User: A leucine on one strand of the target sits among side chains from a nanobody's CDR1 and CDR3. The target is Ycf40 protein from Cyanidioschyzon merolae.

Target sequence: MLVIYINGHLTLFKRVMTLQELLDFLKAPLHLITVELNGKVVPSGQWKSISLKSRDRLEIITFAPGG

Starting nanobody: QVQLQESGGGLVQAGGSLRLSCAASGSTSSILITGWYRQAPGKEREFVAGIYSDGGTDYADSVKGRFTISRDNAKNTVYLQMNSLKPEDTAVYYCAVIVPTGPGDYYTEDDIDEYWGQGTQVTVSS

Backbone model:
Amino acid sequence: MLVIYINGHLTLFKRVMTLQELLDFLKAPLHLITVELNGKVVPSGQWKSISLKSRDRLEIITFAPGG
Amino acid sequence: QVQLQESGGGLVQAGGSLRLSCAASGSTSSILITGWYRQAPGKEREFVAGIYSDGGTDYADSVKGRFTISRDNAKNTVYLQMNSLKPEDTAVYYCAVIVPTGPGDYYTEDDIDEYWGQGTQVTVSS
């Protein structure tokens, strides 16, 4: 089980995932986001190699033109 | 509806041990997480340890190697074994459970209910 905070909101999954798998599950617009894990920016080349663990804090920052 | 009854708190000397119990009653079969939290005077409540429905466990860094969380499913009771206690462990200890409001593969804050116990005081003297 994975229990994490995404943009400050508690989210629970019945399976463990990598950061890439989580972003794919959420259907995040991968080319428009910056991801911070526990306060540290994670480059997209590392997303497949990072296994998320419970109490991780994930910030997904989406660049929205004109928004 | 879940009701929680904490017990096992008290006064203990530094280096000593205590075991806290969190007995759950009511609709307990769907509990996803049982956690222990603590709050010292003037501080925010902080996570201590958690046990998940799949048996996985998690600990705050400040208690790793000293505290052990475990579960007795027959008694619907979760335990926190606290060894090598320090004065900074002094706090009110709360248990809490998270339950889903319906079926699903993942849950957000809108899909869960949270239930808290009343707290039990742990005091560690030097």
């Amino acid at each position: 089980m994975l229990v994490i905070y995404i943009n400050g909101h508690l989210t629970l999954f019945k399976r463990v995932m990598t950061l890439q798998e989580l972003l794919d599950f959420l259907k995040a617009p991968l080319h428009l986001i910056t991801v911070e894990l526990n306060g540290k920016v994670v480059p997209s080349g590392q997303w497949k190699s990072i296994s998320l663990k419970s109490r991780d804090r994930l910030e997904i920052i989406t660049f929205a033109p004109g928004g | 509806q879940v009701q929680l009854q904490e017990s096992g708190g008290g006064l203990v000397q530094a280096g000593g041990s205590l075991r806290l119990s969190c007995a759950a009653s009511g609709s307990t079969s769907s509990i996803l997480i049982t956690g222990w939290y603590r709050q010292a005077p003037g501080k925010e409540r902080e996570f201590v340890a958690g046990i998940y429905s799949d048996g996985g466990t998690d600990y705050a860094d400040s208690v790793k190697g000293r505290f052990t969380i475990s579960r007795d499913n027959a008694k619907n009771t979760v335990y926190l074994q606290m060894n090598s206690l320090k004065p900074e462990d002094t706090a009110v200890y709360y248990c809490a459970v998270i339950v889903p409001t319906g079926p699903g593969d993942y849950y957000t804050e809108d899909d869960i209910d949270e239930y808290w116990g009343q707290g039990t005081q742990v005091t560690v003297s030097s």

How should I read the substitutions?

Expert: Every structure and every shift in binding here is computed, with no measurement to confirm it. Numbering runs sequentially along each chain, without an antibody scheme. Each round is compared with the parent sequence, the best design so far.

User: The first round is Tyr107Lys in CDR3. The tyrosine lies against target Leu12 and Lys14, hydrogen-bonding to Lys14 and pairing backbones with Leu12.

Expert: Predicted affinity falls sharply, and no reliable pose emerges. Lysine probably covers Leu12 poorly while bringing positive charge near Lys14.

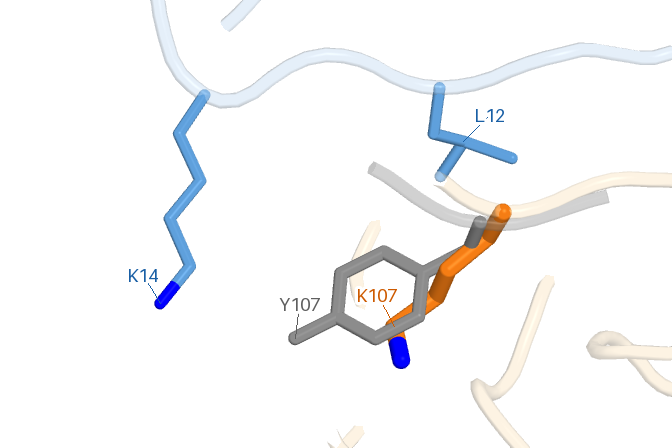
Tyr107Lys beside target Leu12 and Lys14, with the old side chain gray, the new orange and target residues blue. Throughout, dashed lines are the polar contacts of just the one model drawn; the text counts only contacts that most of the models share.

User: What about Tyr107Glu with Asp58Asn and Ile112Val? CDR2's Asp58 forms a salt bridge with target Arg55, and CDR3's Ile112 touches target Leu12.

Expert: This ranks far worse, with its placement uncertain. Losing the aromatic ring may again matter, but three changes share the blame.

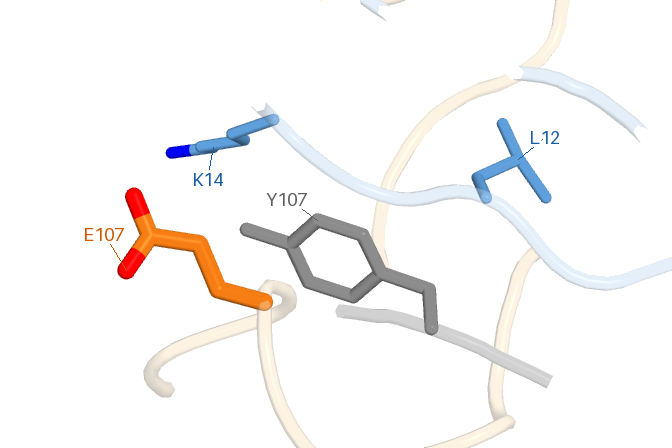
Tyr107Glu, overlaid on the parent pose, beside target Leu12 and Lys14.

User: Ile33Val shortens a CDR1 side chain resting on target Val3 and Leu12.

Expert: It ranks better and becomes the parent sequence. Valine only grazes those residues, so added contact cannot explain the gain; perhaps it eases crowding.

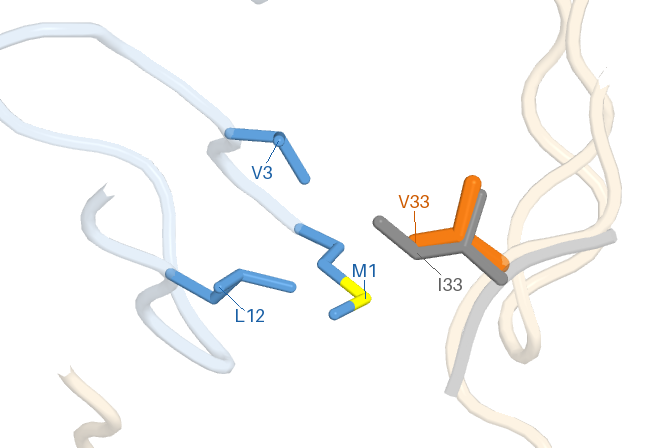
Ile33Val near target Met1, Val3 and Leu12.

User: And Asp58Asn alone? In this parent, the aspartate simply leans on target Arg55.

Expert: It underperforms in silico. Asparagine hydrogen-bonds to the backbone of target Ser54 but leaves Arg55, possibly because the attracting charge is gone.

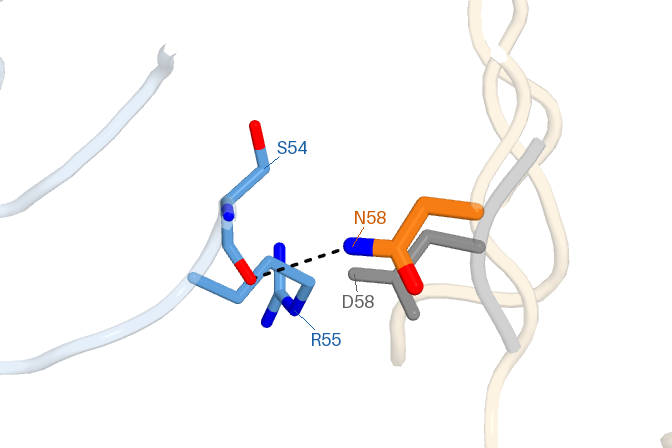
Asp58Asn beside target Ser54 and Arg55.

User: Suppose Asp58Asn comes with Pro100Ala and Tyr107Trp. CDR3's Pro100 has no lasting target contact, while Tyr107 still meets target Leu12 and Lys14.

Expert: Predicted affinity rises, and all three carry forward. Trp107 keeps the packing and backbone pairing, though its hydrogen bond to Lys14 goes, as does binder Gly104's. Binder Asp105 now touches Lys14, Asn58 reaches both Ser54 and Arg55, and Ala100 stays clear. The broader ring may cover Leu12 better, but its contribution is not isolated.

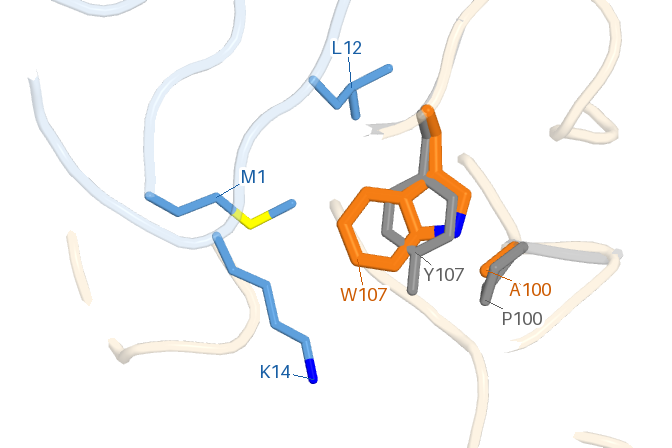
Tyr107Trp and Pro100Ala with target Met1, Leu12 and Lys14.

User: Next come Tyr52Gln, Glu109Tyr and Ile112Lys. CDR2's Tyr52 covers target Met1, Val3 and Ser54. CDR3's Glu109 hydrogen-bonds to target His9 and the Leu10 backbone, and Ile112 meets Leu12.

Expert: The variant is far less likely to bind, by the model, and finds no convincing pose. Lost hydrogen bonds, lost ring packing or a charge beside Leu12 could each contribute.

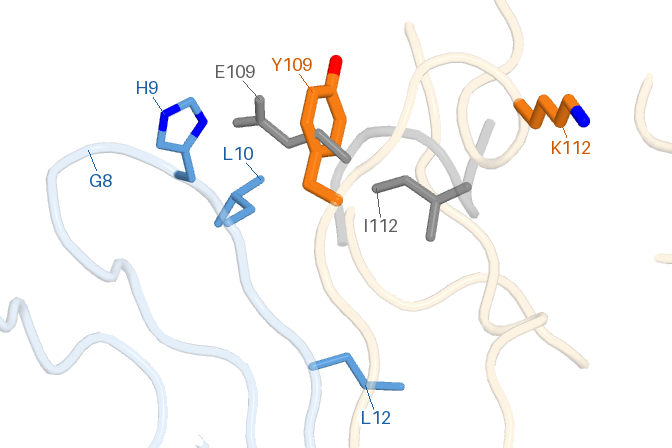
Glu109Tyr and Ile112Lys near target His9, Leu10 and Leu12.

User: How about Leu32Ala, Tyr52Thr and Glu109Leu? CDR1's Leu32 nestles against target Met1 and Leu12; the other two have the contacts just described.

Expert: They are far inferior by the score, with no dependable complex. Plausibly, the smaller residues leave hydrophobic surface uncovered while leucine cannot replace glutamate's hydrogen bonds.

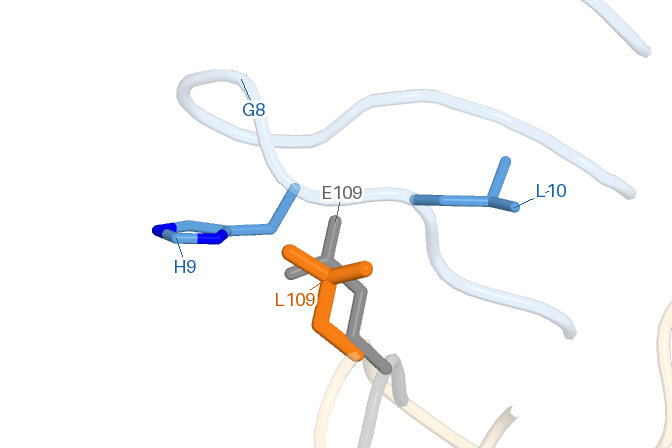
Glu109Leu near target Gly8, His9 and Leu10.

User: Val33Tyr puts a ring where valine brushes target Val3 and Leu12.

Expert: It ranks much worse, and the model cannot place it with confidence. With valine ahead of both isoleucine and tyrosine, space here looks limited.

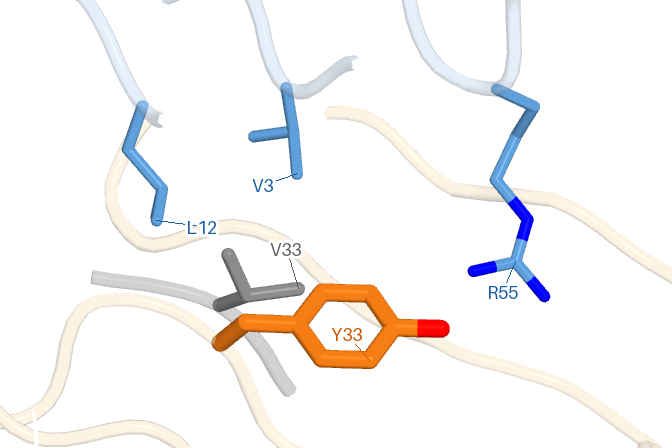
Val33Tyr near target Val3, Leu12 and Arg55.

User: Consider Leu32Ile, Tyr106Val and Trp107Phe. Leu32 contacts target Met1 and Leu12, Trp107 spans Leu12 and Lys14, and CDR3's Tyr106 lies against target Thr11, Phe13 and Phe25.

Expert: Predicted affinity falls steeply, leaving no trustworthy pose. All three replacements are hydrophobic, so shape and size probably matter too, though no single cause is identifiable.

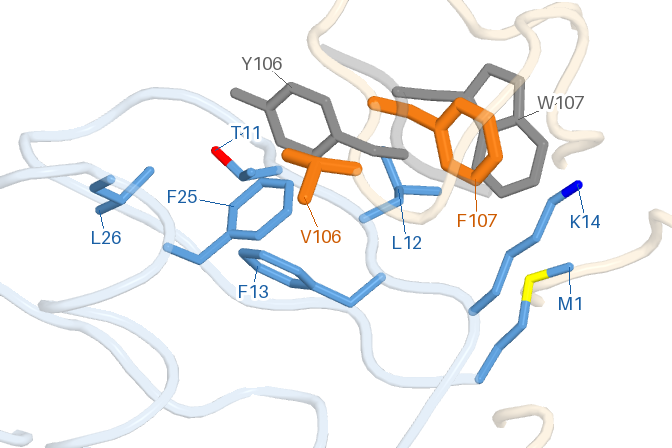
Trp107Phe and Tyr106Val near target Leu12, Phe13, Lys14 and Phe25.

User: Gly104Pro changes a CDR3 residue that only skims target Lys14.

Expert: It underperforms badly in silico, without a settled pose. So light a contact explains little; proline may forbid a backbone shape the loop needs.

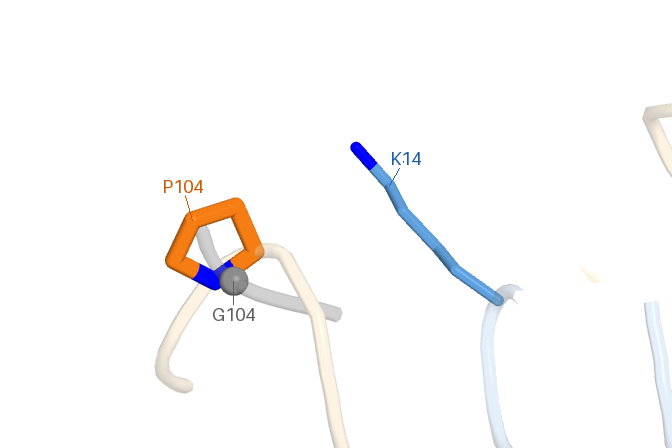
Gly104Pro beside target Lys14.

User: What does Asn58Leu do? The asparagine touches target Arg55 and bonds to Ser54's backbone.

Expert: It ranks worse. Leucine keeps the Arg55 contact but loses the hydrogen bond, suggesting that this spot prefers a polar group.

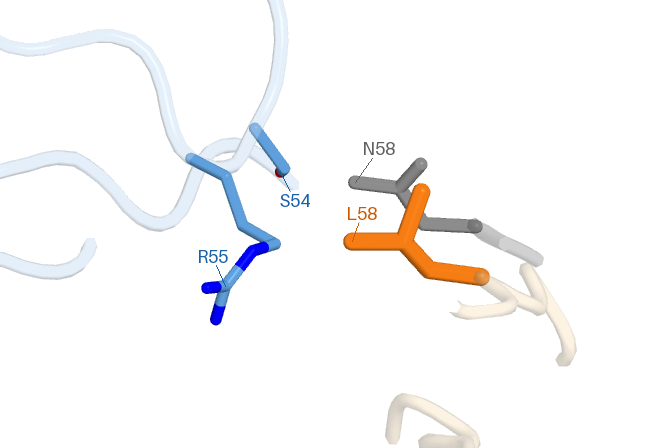
Asn58Leu beside target Ser54 and Arg55.

User: Asp105Trp replaces a CDR3 residue that touches target Lys14 and pairs with its backbone.

Expert: It ranks about the same, so the parent sequence stays. Tryptophan retains the pairing and spreads across target Phe13, Lys14, Arg15 and Phe25, while binder Glu109 gains backbone pairing with Leu10. The extra contact brings no evident benefit, so the backbone bond may be what counts.

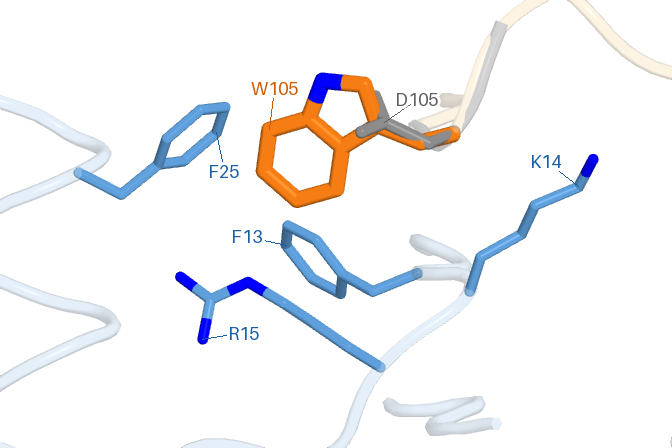
Asp105Trp with target Phe13, Lys14, Arg15 and Phe25.

User: And Glu109Ser, at the residue that packs against and hydrogen-bonds to target His9 and Leu10?

Expert: Binding is less likely, by the model. Serine makes only faint contact with Leu10 and seems too short to reach glutamate's partners.

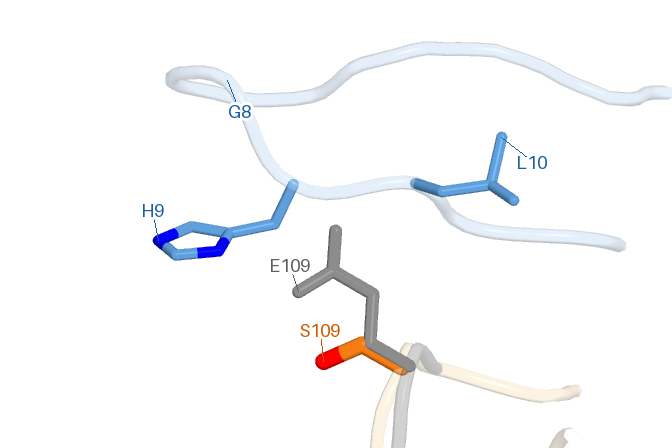
Glu109Ser near target Gly8, His9 and Leu10.

User: Leu32Asp alters the side chain against target Met1 and Leu12.

Expert: Predicted affinity falls a long way, and no credible pose remains. Burying a carboxylate between hydrophobic side chains is probably costly.

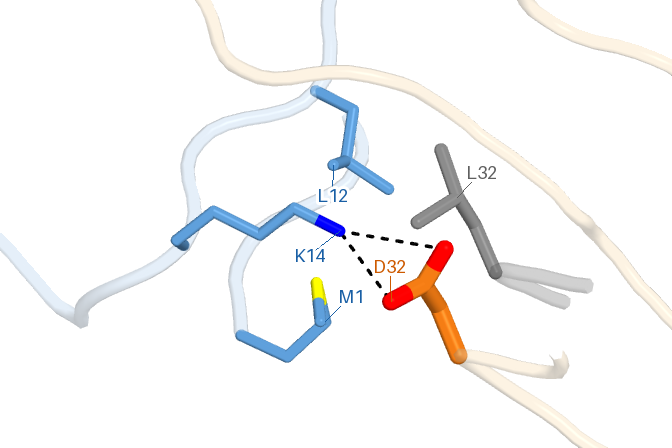
Leu32Asp near target Met1, Leu12 and Lys14.

User: Take Gly102Arg, Ile112Val and Asp113Asn, all in CDR3. Only Ile112 has a persistent contact, with target Leu12.

Expert: The trio outperforms the parent sequence in silico and replaces it. Val112 lightly touches target Leu10 and Leu12, while Arg102 and Asn113 make no stable contact. Binder Ile98 now rests on Leu10, and Glu109 pairs backbones with it. The loop may sit better along the strand, but the credit cannot be divided.

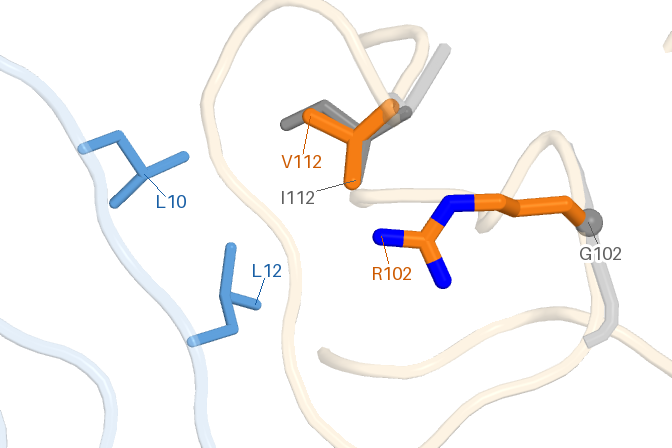
Ile112Val and Gly102Arg with target Leu10 and Leu12.

User: What of Tyr52His, Ile98Leu and Asp105Glu? Tyr52 covers target Met1, Val3 and Ser54, Ile98 meets Leu10, and Asp105 pairs with Lys14.

Expert: The result is inferior by the score. His52 retains Met1 and Val3 and hydrogen-bonds to Ser54, but binder Asn58 loses its own Ser54 bond. Leu98 just grazes Leu10 and Leu12, and Glu105 keeps aspartate's contacts. Looser packing or the lost bond could be responsible.

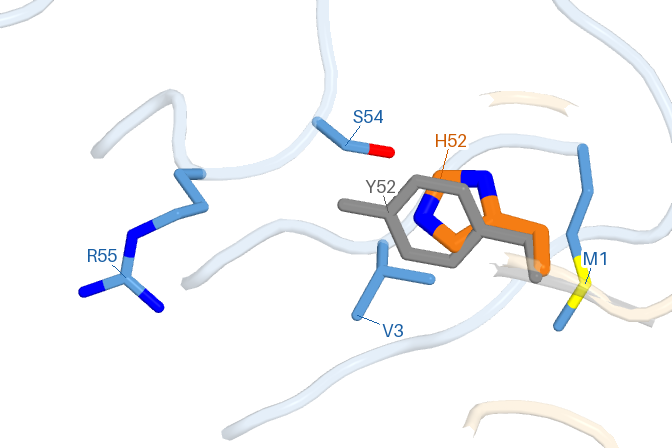
Tyr52His near target Met1, Val3, Ser54 and Arg55.

User: Then there are Leu32Tyr, Asp54Met and Tyr106Leu. Leu32 and CDR2's Asp54 both touch target Met1, with Asp54 bonding to its backbone. Tyr106 lies against Thr11, Phe13 and Phe25.

Expert: This ranks far worse and yields no firm pose. Crowding near Met1, a missing hydrogen bond and lost aromatic packing are all candidates.

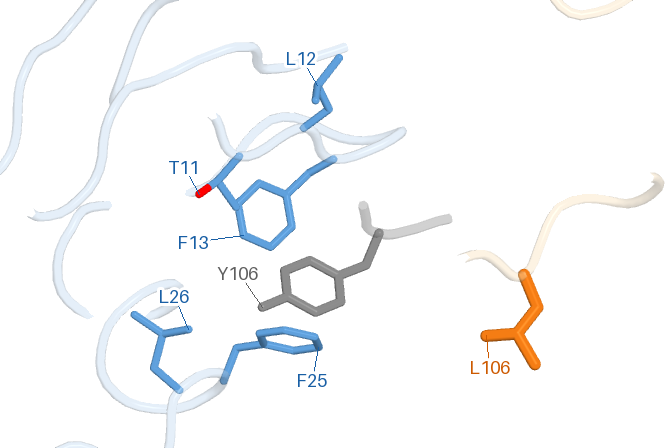
Tyr106Leu, overlaid on the parent pose, near target Thr11, Phe13 and Phe25.

User: Tyr52Trp enlarges the ring over target Met1, Val3 and Ser54.

Expert: Predicted affinity falls sharply. Tryptophan touches the same residues, yet binder Ile98 loses contact with target Leu10. The bulkier ring might shift the nanobody, though the contacts hardly explain so large a drop.

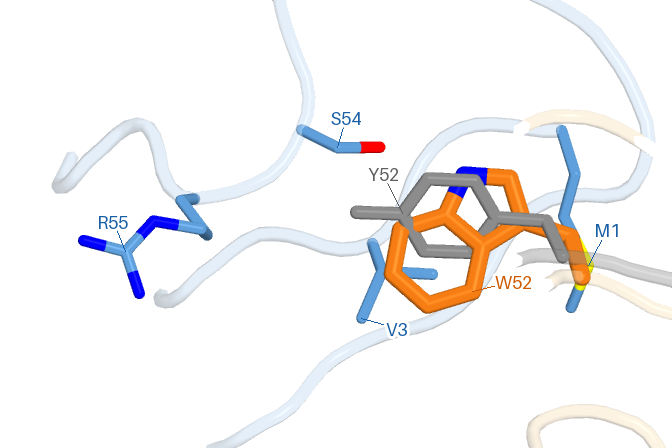
Tyr52Trp near target Met1, Val3, Ser54 and Arg55.

User: Which design comes out best overall?

Expert: The one carrying Ile33Val, Asp58Asn, Pro100Ala, Gly102Arg, Tyr107Trp, Ile112Val and Asp113Asn. It ranks far better than the start, with a confidently predicted interface.

Final sequence: QVQLQESGGGLVQAGGSLRLSCAASGSTSSILVTGWYRQAPGKEREFVAGIYSDGGTNYADSVKGRFTISRDNAKNTVYLQMNSLKPEDTAVYYCAVIVATRPGDYWTEDDVNEYWGQGTQVTVSS

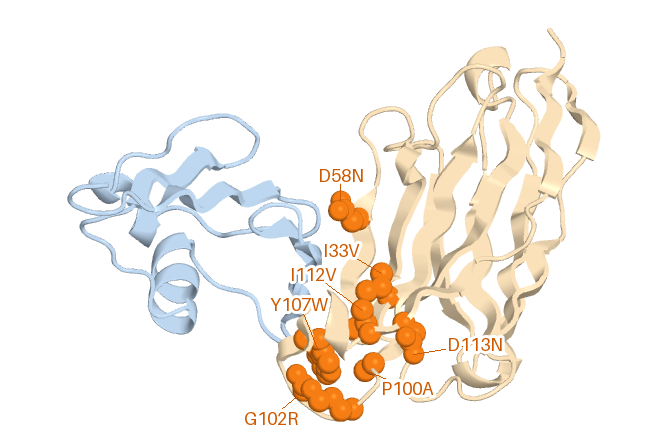
The final complex, with the target pale blue, the binder pale orange and side chains that differ from the start as orange spheres.

User: So what does this target want from a binder?

Expert: The predictions favor a CDR3 running along the target's strand, with binder residues 105, 107 and 109 pairing backbones with target Lys14, Leu12 and Leu10. Around target Leu12, they favor hydrophobic Leu32, a large aromatic at 107 and a small residue at 33. Binder Tyr52 suits target Met1 and Val3, Glu109 supplies polar reach to His9, and a polar residue at 58 fits beside Ser54 and Arg55.

The best design also keeps binder Tyr106 against target Phe13 and Phe25, Asp54 at Met1 and Ile98 on Leu10, although none is varied alone. Position 105 tolerates bulk without gaining from it.

The predictions argue against aspartate at binder position 32, lysine at 107, tyrosine at 33, tryptophan at 52, proline at 104, leucine at 58 and shortening Glu109 to serine.